# A nanobody against ribosomal protein eL30

A lone phenylalanine, the only aromatic residue at the site, lies between two valines on a strand of archaeal large ribosomal subunit protein eL30. Charged helices and the C-terminal tail complete the surface facing this nanobody. All structures and binding effects described here come from computation, and none has been measured.

Target sequence: MQEIERQIRMAVETGDVVLGSNQTIKLLKLGKPKLVIVAANCPAEIREDIEYYAELADVPVFVYPGTSMDLGDVCGRPHVVASMAVLDDGESDLIATVRKAMEEGAAPS

Starting nanobody: DVQLQESGGGLVQAGGSLRLSCAASGSASVFNLMGWWRQAPGKEREFVARIDFFGRVKLADSVKGRFTISIDSAENTLALQMNRLKPEDTAVYYCFAFSANSYWGQGTQVTVSS

This is the structural model for those sequences.
């Protein structure tokens, strides 16, 4: 599948990752995450709250281009994941990869 | 895979306007960023404008007040409205999109005559 999905799975397996929208927003209010990921079908109200608190905390938000079911599968879980917080990406390069792409998104590859 | 197709380029006199469009086709994707870059003959490719998934816009200083970027999320169509065009805006304009990967269009020529 996509390299980003491999990085997400590795972060879940080796890092410090919290799954779920309520916990993600709670952690954002405390400024703890280094990255937040939302599924493409994350409900708009939840997505807007995440954007608001992530901007205040200077935390990048990556929109995963699949459903919450797909993101759950990527995380290796039997349930949907509408949003998730990454506090430590472990052995992955997830945080750096997303930050580079979003900050240099206009740069030629 | 996503393909980007630019349209709306052409020849226009200085002071005129053009509207560029970029249509995304392929798998239905959500884009974290979409934007425009340009390259004039003999020069490096330079940033023009971008818009993120949340609607936050950035424009290069050289085009602020003259160019407007927008996105039609229902059609996955990116637009660049270019007003008060100058000869120095002459370039090939490239559409860019980032979802999980980066995608570039083939470019559309904009020529501004004095």
């Amino acid at each position: 599948m996509q390299e980003i999905e491999r990085q997400i799975r590795m972060a879940v397996e080796t890092g410090d990752v919290v799954l779920g929208s309520n916990q993600t927003i709670k952690l954002l209010k405390l400024g703890k995450p280094k990255l937040v990921i939302v599924a493409a079908n994350c409900p708009a109200e939840i997505r807007e709250d995440i954007e608001y608190y992530a901007e205040l905390a200077d935390v990048p938000v990556f929109v995963y281009p699949g459903t919450s079911m797909d993101l759950g599968d990527v995380c290796g879980r039997p349930h949907v994941v509408a949003s998730m917080a990454v506090l430590d990406d472990g052995e992955s390069d997830l945080i750096a990869t997303v930050r580079k792409a979003m900050e240099e998104g206009a740069a030629p590859s | 895979d996503v393909q980007l197709q630019e349209s709306g380029g052409g020849l226009v006199q200085a002071g005129g306007s053009l509207r560029l469009s970029c249509a995304a086709s392929g798998s239905a994707s959500v884009f974290n960023l979409m934007g425009w870059w340009r390259q004039a003959p003999g020069k490096e490719r330079e940033f023009v404008a971008r818009i993120d998934f949340f609607g936050r816009v950035k424009l290069a200083d050289s085009v602020k007040g003259r160019f407007t970027i927008s996105i039609d999320s229902a059609e996955n169509t990116l637009a660049l409205q270019m007003n008060r065009l100058k000869p120095e805006d002459t370039a090939v304009y490239y559409c860019f999109a980032f979802s999980a990967n980066s995608y570039w269009g083939q470019g559309t020529q904009v020529t501004v005559s004095s």

Numbering is sequential along each chain, with no antibody scheme. Mutations are always in the binder, and each variant is compared with the baseline, the best design up to that point.

## 1. F53Y

F53Y ranks better and becomes the baseline. In CDR2, tyrosine lies against target Arg47 and Val63 just as phenylalanine did, while binder Arg56 loses its salt bridge to target Glu55. A hydroxyl may suit this partly polar spot, but no new contact explains the gain.

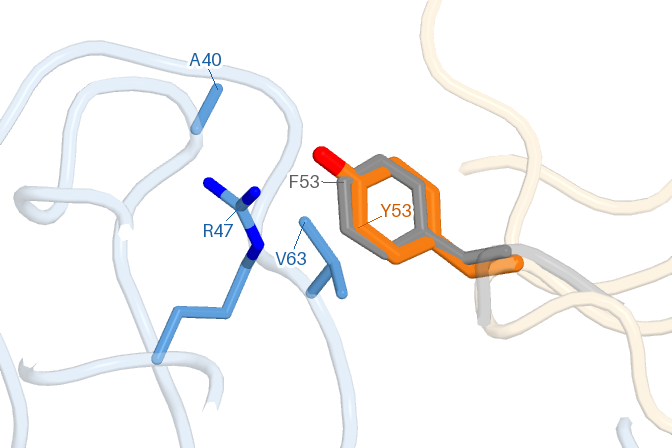
F53Y near target Ala40, Arg47 and Val63, with the old side chain gray, the new one orange and target residues blue. Here and below, any dashes link polar atoms that lie close in one sampled model; only those that persist from model to model count as bonds in the text.

## 2. L33V/A100S

This pair ranks higher and is carried forward. The smaller Val33 in CDR1 still meets target Met102. In CDR3, Ser100 keeps alanine's contact with target Pro65 and adds a hydrogen bond to Gln2, while binder Arg50 gains contact with target Glu103. Either mutation could be responsible.

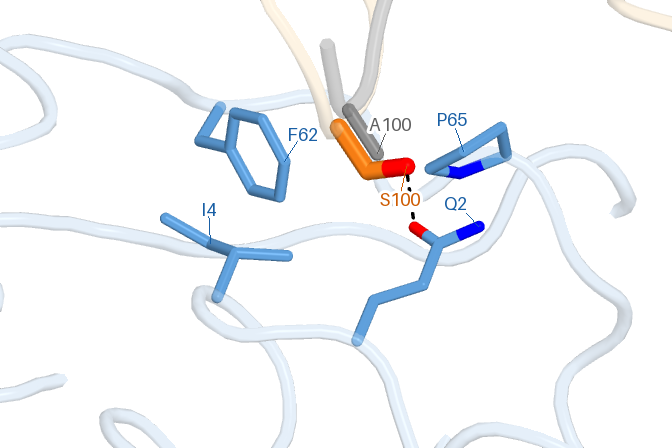
A100S beside target Gln2, Ile4, Phe62 and Pro65.

## 3. N32D/R50I/F54D

The variant ranks far worse, and no reliable complex is predicted. In the baseline, CDR1's Asn32 hydrogen-bonds to the target's Val63 backbone, while in CDR2 Arg50 engages target Met102 and Glu103, and Phe54 covers target Arg47, Glu51 and Val61. Two new carboxylates may be unwelcome on this acidic surface, but the effects cannot be separated.

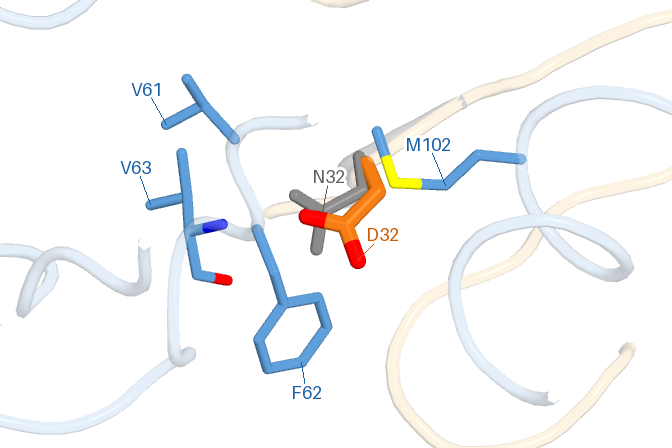
N32D, overlaid on the baseline pose, with target Val61, Phe62, Val63 and Met102.

## 4. R50I

R50I alone is expected to reduce affinity. Arginine hydrogen-bonds to the backbone of target Met102 and Glu103, whereas isoleucine only grazes Met102. The end of this target helix probably favors a long hydrogen-bond donor.

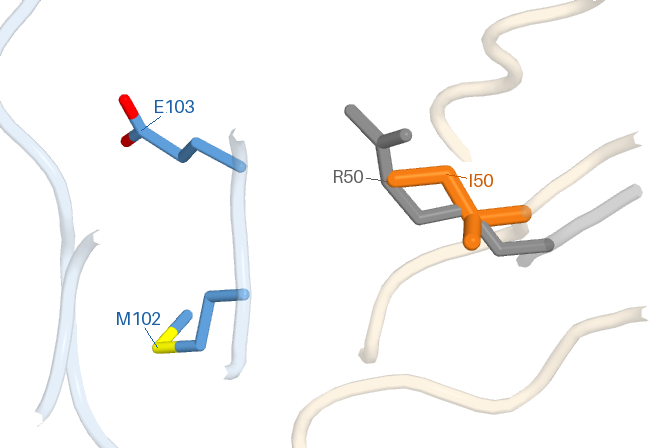
R50I next to target Met102 and Glu103.

## 5. S29G/S102L

These mutations rank lower together. Position 29 in CDR1 has no stable target contact either way. In CDR3, Leu102 rests on target Gly105 and Ala106, where serine only brushed Ala101 and Ala106. Binder Trp37 and Phe96 gain contacts with target Glu104, but binder Arg50 and Ser100 lose packing, leaving the cause unclear.

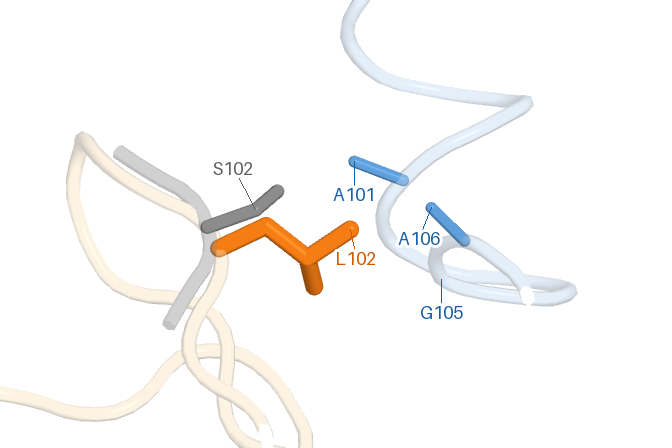
S102L with target Ala101, Gly105 and Ala106.

## 6. Y53V

Y53V is expected to be a much weaker binder. The CDR2 tyrosine lies against target Val63, which valine hardly reaches, and framework Trp104 loses target Pro108. Since phenylalanine also made the Val63 contact, the reach of a ring seems important.

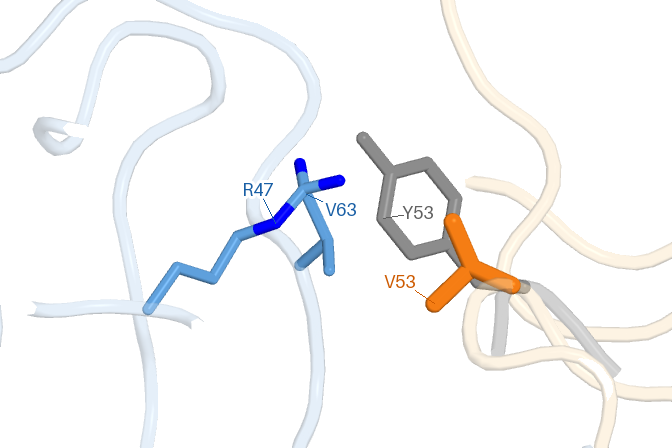
Y53V near target Arg47 and Val63.

## 7. R56P/F96L/S100Y

This combination ranks about the same and is not kept. Proline removes CDR2's salt bridge to target Glu51. In CDR3, Leu96 meets target Ala106 instead of Gly105, and Tyr100 exchanges target Gln2 and Pro65 for Met1, Ile4 and Ala101. New nonpolar contact may offset the lost polar bonds.

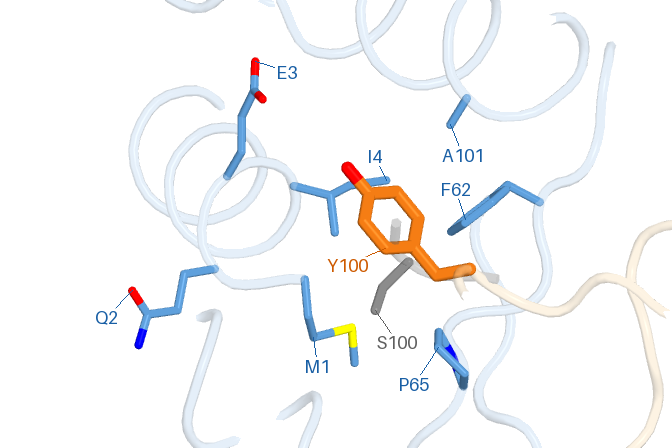
S100Y among target Met1, Gln2, Glu3, Ile4, Phe62, Pro65 and Ala101.

## 8. D52T/S99T/N101S

The variant ranks better and becomes the baseline. Position 52 in CDR2 makes no steady contact before or after. In CDR3, position 99 still skims target Phe62, and Ser101 loses asparagine's faint contact with target Gln2.

The gains appear elsewhere: framework Trp37 and Phe47 engage target Glu104, and binder Arg50 forms a salt bridge with target Glu103. Removing a negative charge or adjusting the loops could help, but no mutation is isolated.

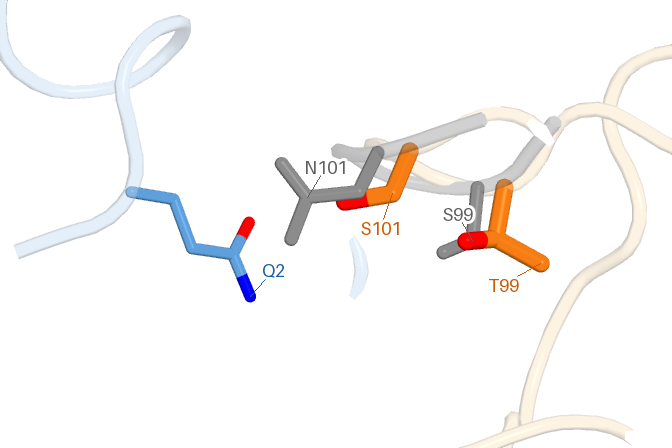
S99T and N101S, with target Gln2.

## 9. S102L

S102L alone leaves the ranking essentially unchanged and is not adopted. In CDR3, leucine replaces a glancing contact with target Ala106 by packing on Gly105 and Ala106, without evident benefit. This hints that S29G contributed to the drop in variant 5, although the baseline has since changed.

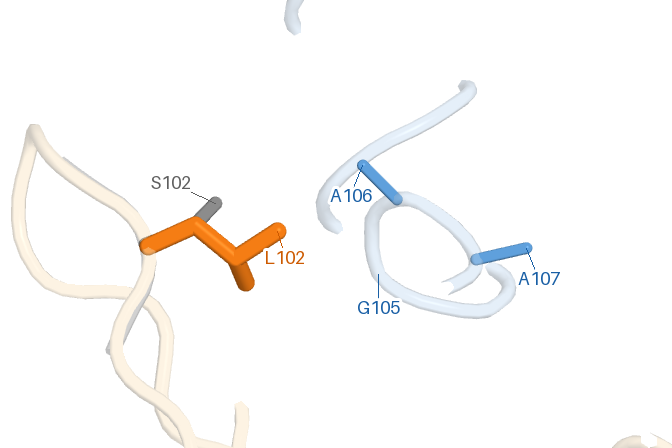
S102L alongside target Gly105, Ala106 and Ala107.

## 10. F98M

F98M ranks worse. The CDR3 phenylalanine spans target Phe62, Ala101 and Met102, while methionine retains only the first two. A broad, rigid ring probably fills this hydrophobic patch better than a flexible chain.

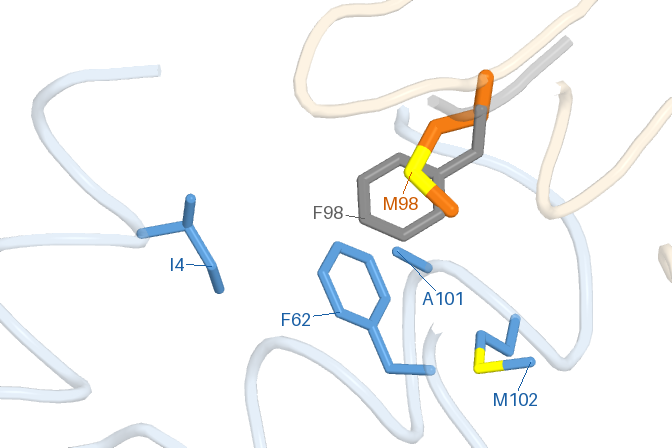
F98M amid target Ile4, Phe62, Ala101 and Met102.

## 11. Y53V/R56E/K58L

These CDR2 mutations rank far lower, and the binder cannot be placed with confidence. They remove Tyr53's contacts with target Arg47 and Val63, Arg56's salt bridge to target Glu51, and Lys58's to target Glu103. Putting glutamate near target glutamates may add repulsion, but Y53V was already very costly alone.

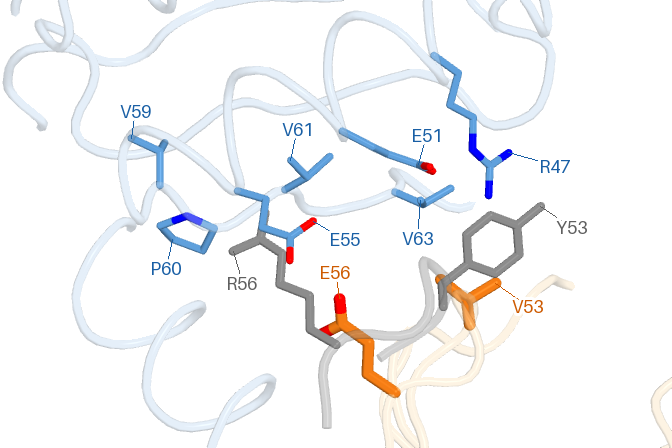
R56E and Y53V with target Arg47, Glu51, Glu55, Val59, Pro60, Val61 and Val63.

## 12. V57I

V57I ranks level with the baseline, which stays in place. Neither side chain at this CDR2 position makes lasting contact with the target, so the extra carbon appears to have little to act on.

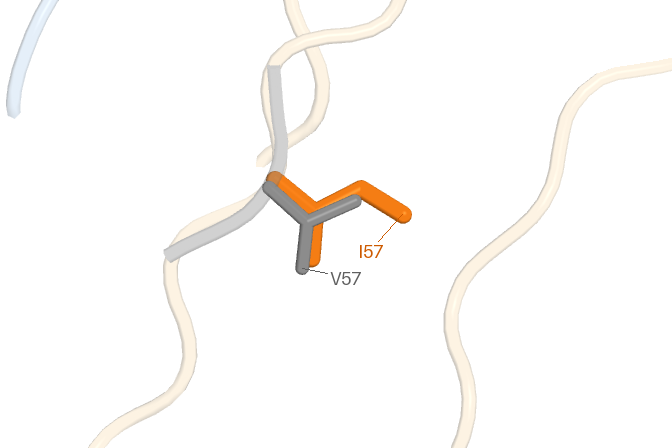
V57I, with no target residue close enough to draw.

## 13. F54L

F54L is expected to reduce affinity sharply. The CDR2 ring covers target Glu51, Val61 and Val63, but leucine loses both valines. Nearby, binder Tyr53 shifts its hydrogen bond from target Arg47 to Glu51, and binder Arg56 moves its salt bridge from target Glu51 to Glu55. Hydrophobicity alone seems insufficient without the ring's reach to the strand.

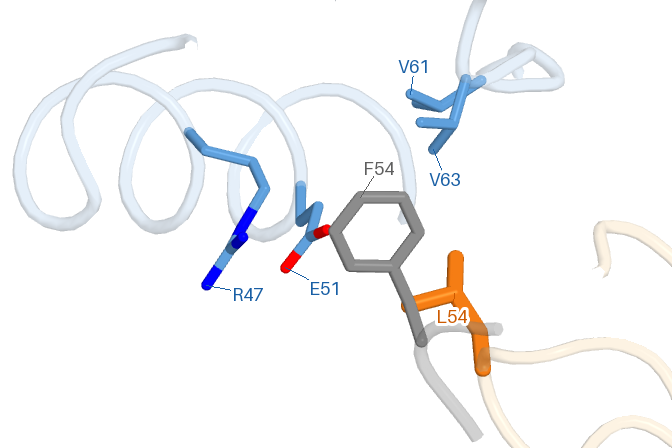
F54L facing target Arg47, Glu51, Val61 and Val63.

## 14. F98Q/T99R

This CDR3 pair ranks much worse. Gln98 gives up the packing on target Phe62, Ala101 and Met102 for a hydrogen bond to the Ala106 backbone. Arg99 loses threonine's marginal contact with target Phe62, and binder Ser100 leaves target Pro65. Uncovering the hydrophobic patch is a plausible cause, consistent with F98M, though T99R may contribute.

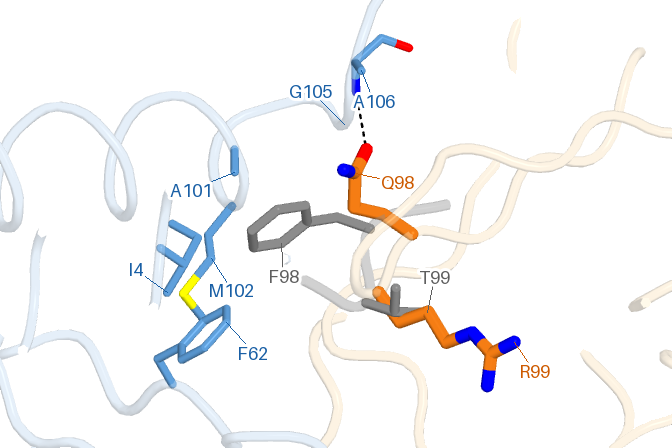
F98Q and T99R with target Ile4, Phe62, Ala101, Met102, Gly105 and Ala106.

## 15. R56K

R56K is expected to be a weaker binder. In CDR2, arginine forms a salt bridge with target Glu51, lies along Glu55 and hydrogen-bonds to the Val59 backbone. Lysine manages only a salt bridge to Glu55, and binder Tyr53 loses its bond to target Arg47. Arginine's branched tip probably serves more partners at once, although variant 7 shows it can be lost without penalty alongside other changes.

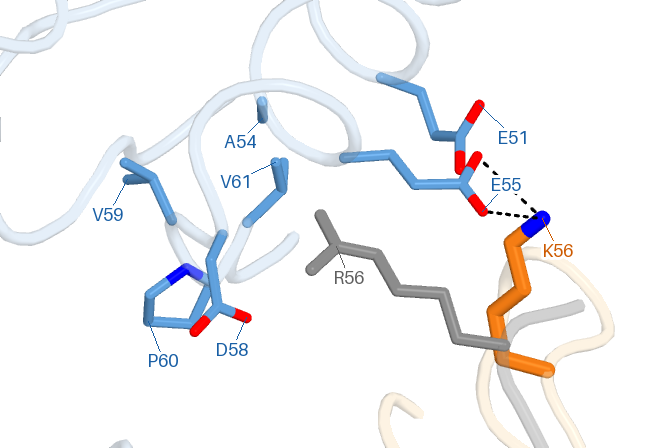
R56K near target Glu51, Ala54, Glu55, Asp58, Val59, Pro60 and Val61.

## 16. S29W/N32L

These CDR1 mutations rank far worse and yield no dependable binding pose. Ser29 had no regular target contact, whereas Asn32 sat against target Phe62 and Val63 and bonded to the Val63 backbone. Leucine's side chain cannot make such a bond, but the bulky Trp29 could also disturb the loop.

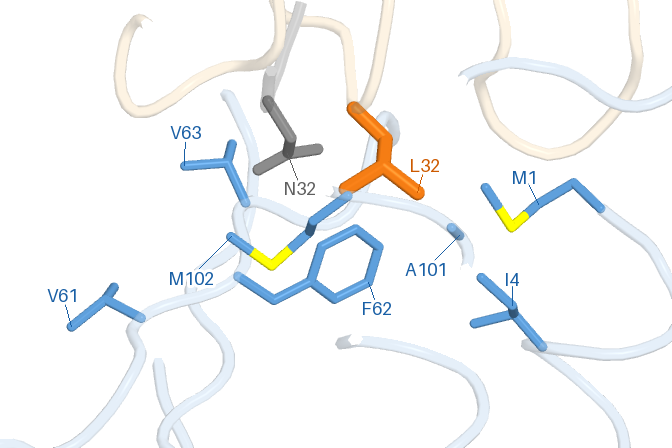
N32L with target Met1, Ile4, Val61, Phe62, Val63, Ala101 and Met102.

## 17. F31I

F31I ranks higher and is kept. Neither residue at this CDR1 position steadily touches the target. Binder Phe54 gains packing on target Arg47, while binder Tyr53 loses its hydrogen bond there and framework Trp104 loses target Ala107. The contacts do not clearly explain the gain, which may reflect loop shape.

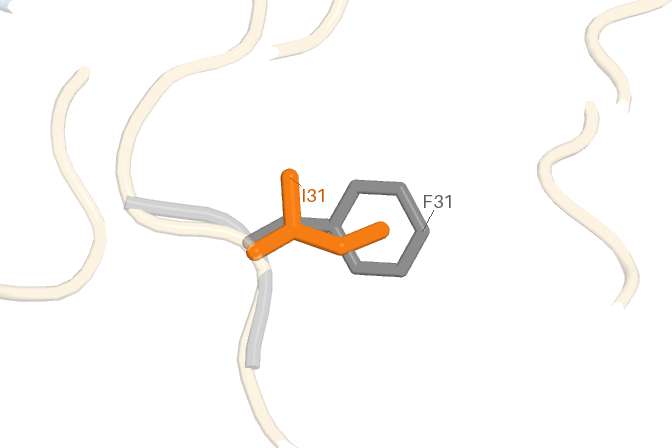
F31I, with no target residue near enough to show.

## 18. S102L

On this baseline, S102L ranks about the same and is left out. The CDR3 serine touches target Ala106 and hydrogen-bonds to its backbone, while leucine packs on Gly105 and Ala106. The two ways of meeting the tail appear comparable.

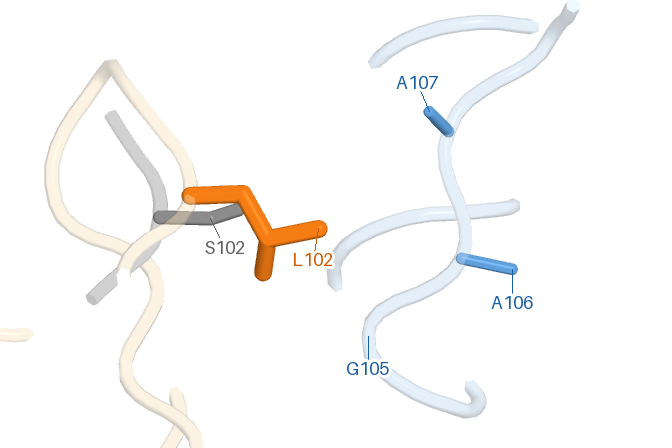
S102L against target Gly105, Ala106 and Ala107.

## The resulting design

The best design is variant 17, carrying F31I/L33V/D52T/F53Y/S99T/A100S/N101S. It ranks far better than the start, and its interface is predicted with confidence.

Final sequence: DVQLQESGGGLVQAGGSLRLSCAASGSASVINVMGWWRQAPGKEREFVARITYFGRVKLADSVKGRFTISIDSAENTLALQMNRLKPEDTAVYYCFAFTSSSYWGQGTQVTVSS

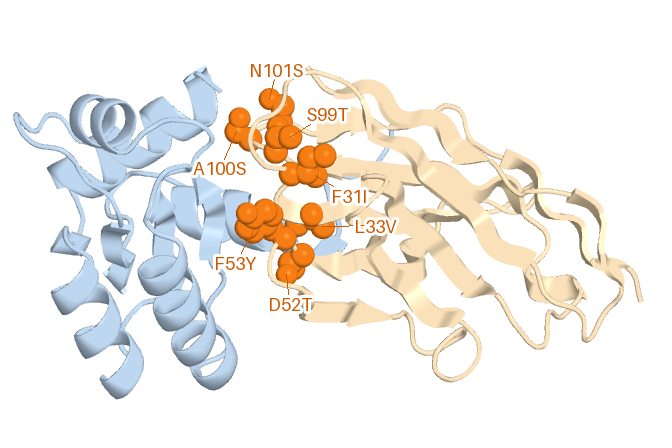
The final complex, with the target pale blue, the binder pale orange and side chains that differ from the start as orange spheres.

## What this target wants

The predictions favor aromatic rings over the target's hydrophobic strand: binder Tyr53 on Val63, binder Phe54 across Val61 and Val63, and binder Phe98 on Phe62 and neighboring Ala101 and Met102. Binder Asn32 adds a backbone hydrogen bond to this strand and looks worth keeping, though it was never changed alone.

Around that core, they favor long, positively charged hydrogen-bond donors. Binder Arg50 engages target Met102 and Glu103, and binder Arg56 engages target Glu51 and Val59. Binder Lys58 pairs with target Glu103 and Glu104, but its own contribution is untested.

The models argue against nonaromatic replacements at binder positions 53, 54 and 98, isoleucine at 50 and lysine at 56. New acidic residues at the interface look risky, on evidence from combined mutations only. Extra bulk at binder positions 57 and 102 brings no predicted benefit, whereas modest changes beside the main contacts, such as isoleucine at 31, can improve the ranking.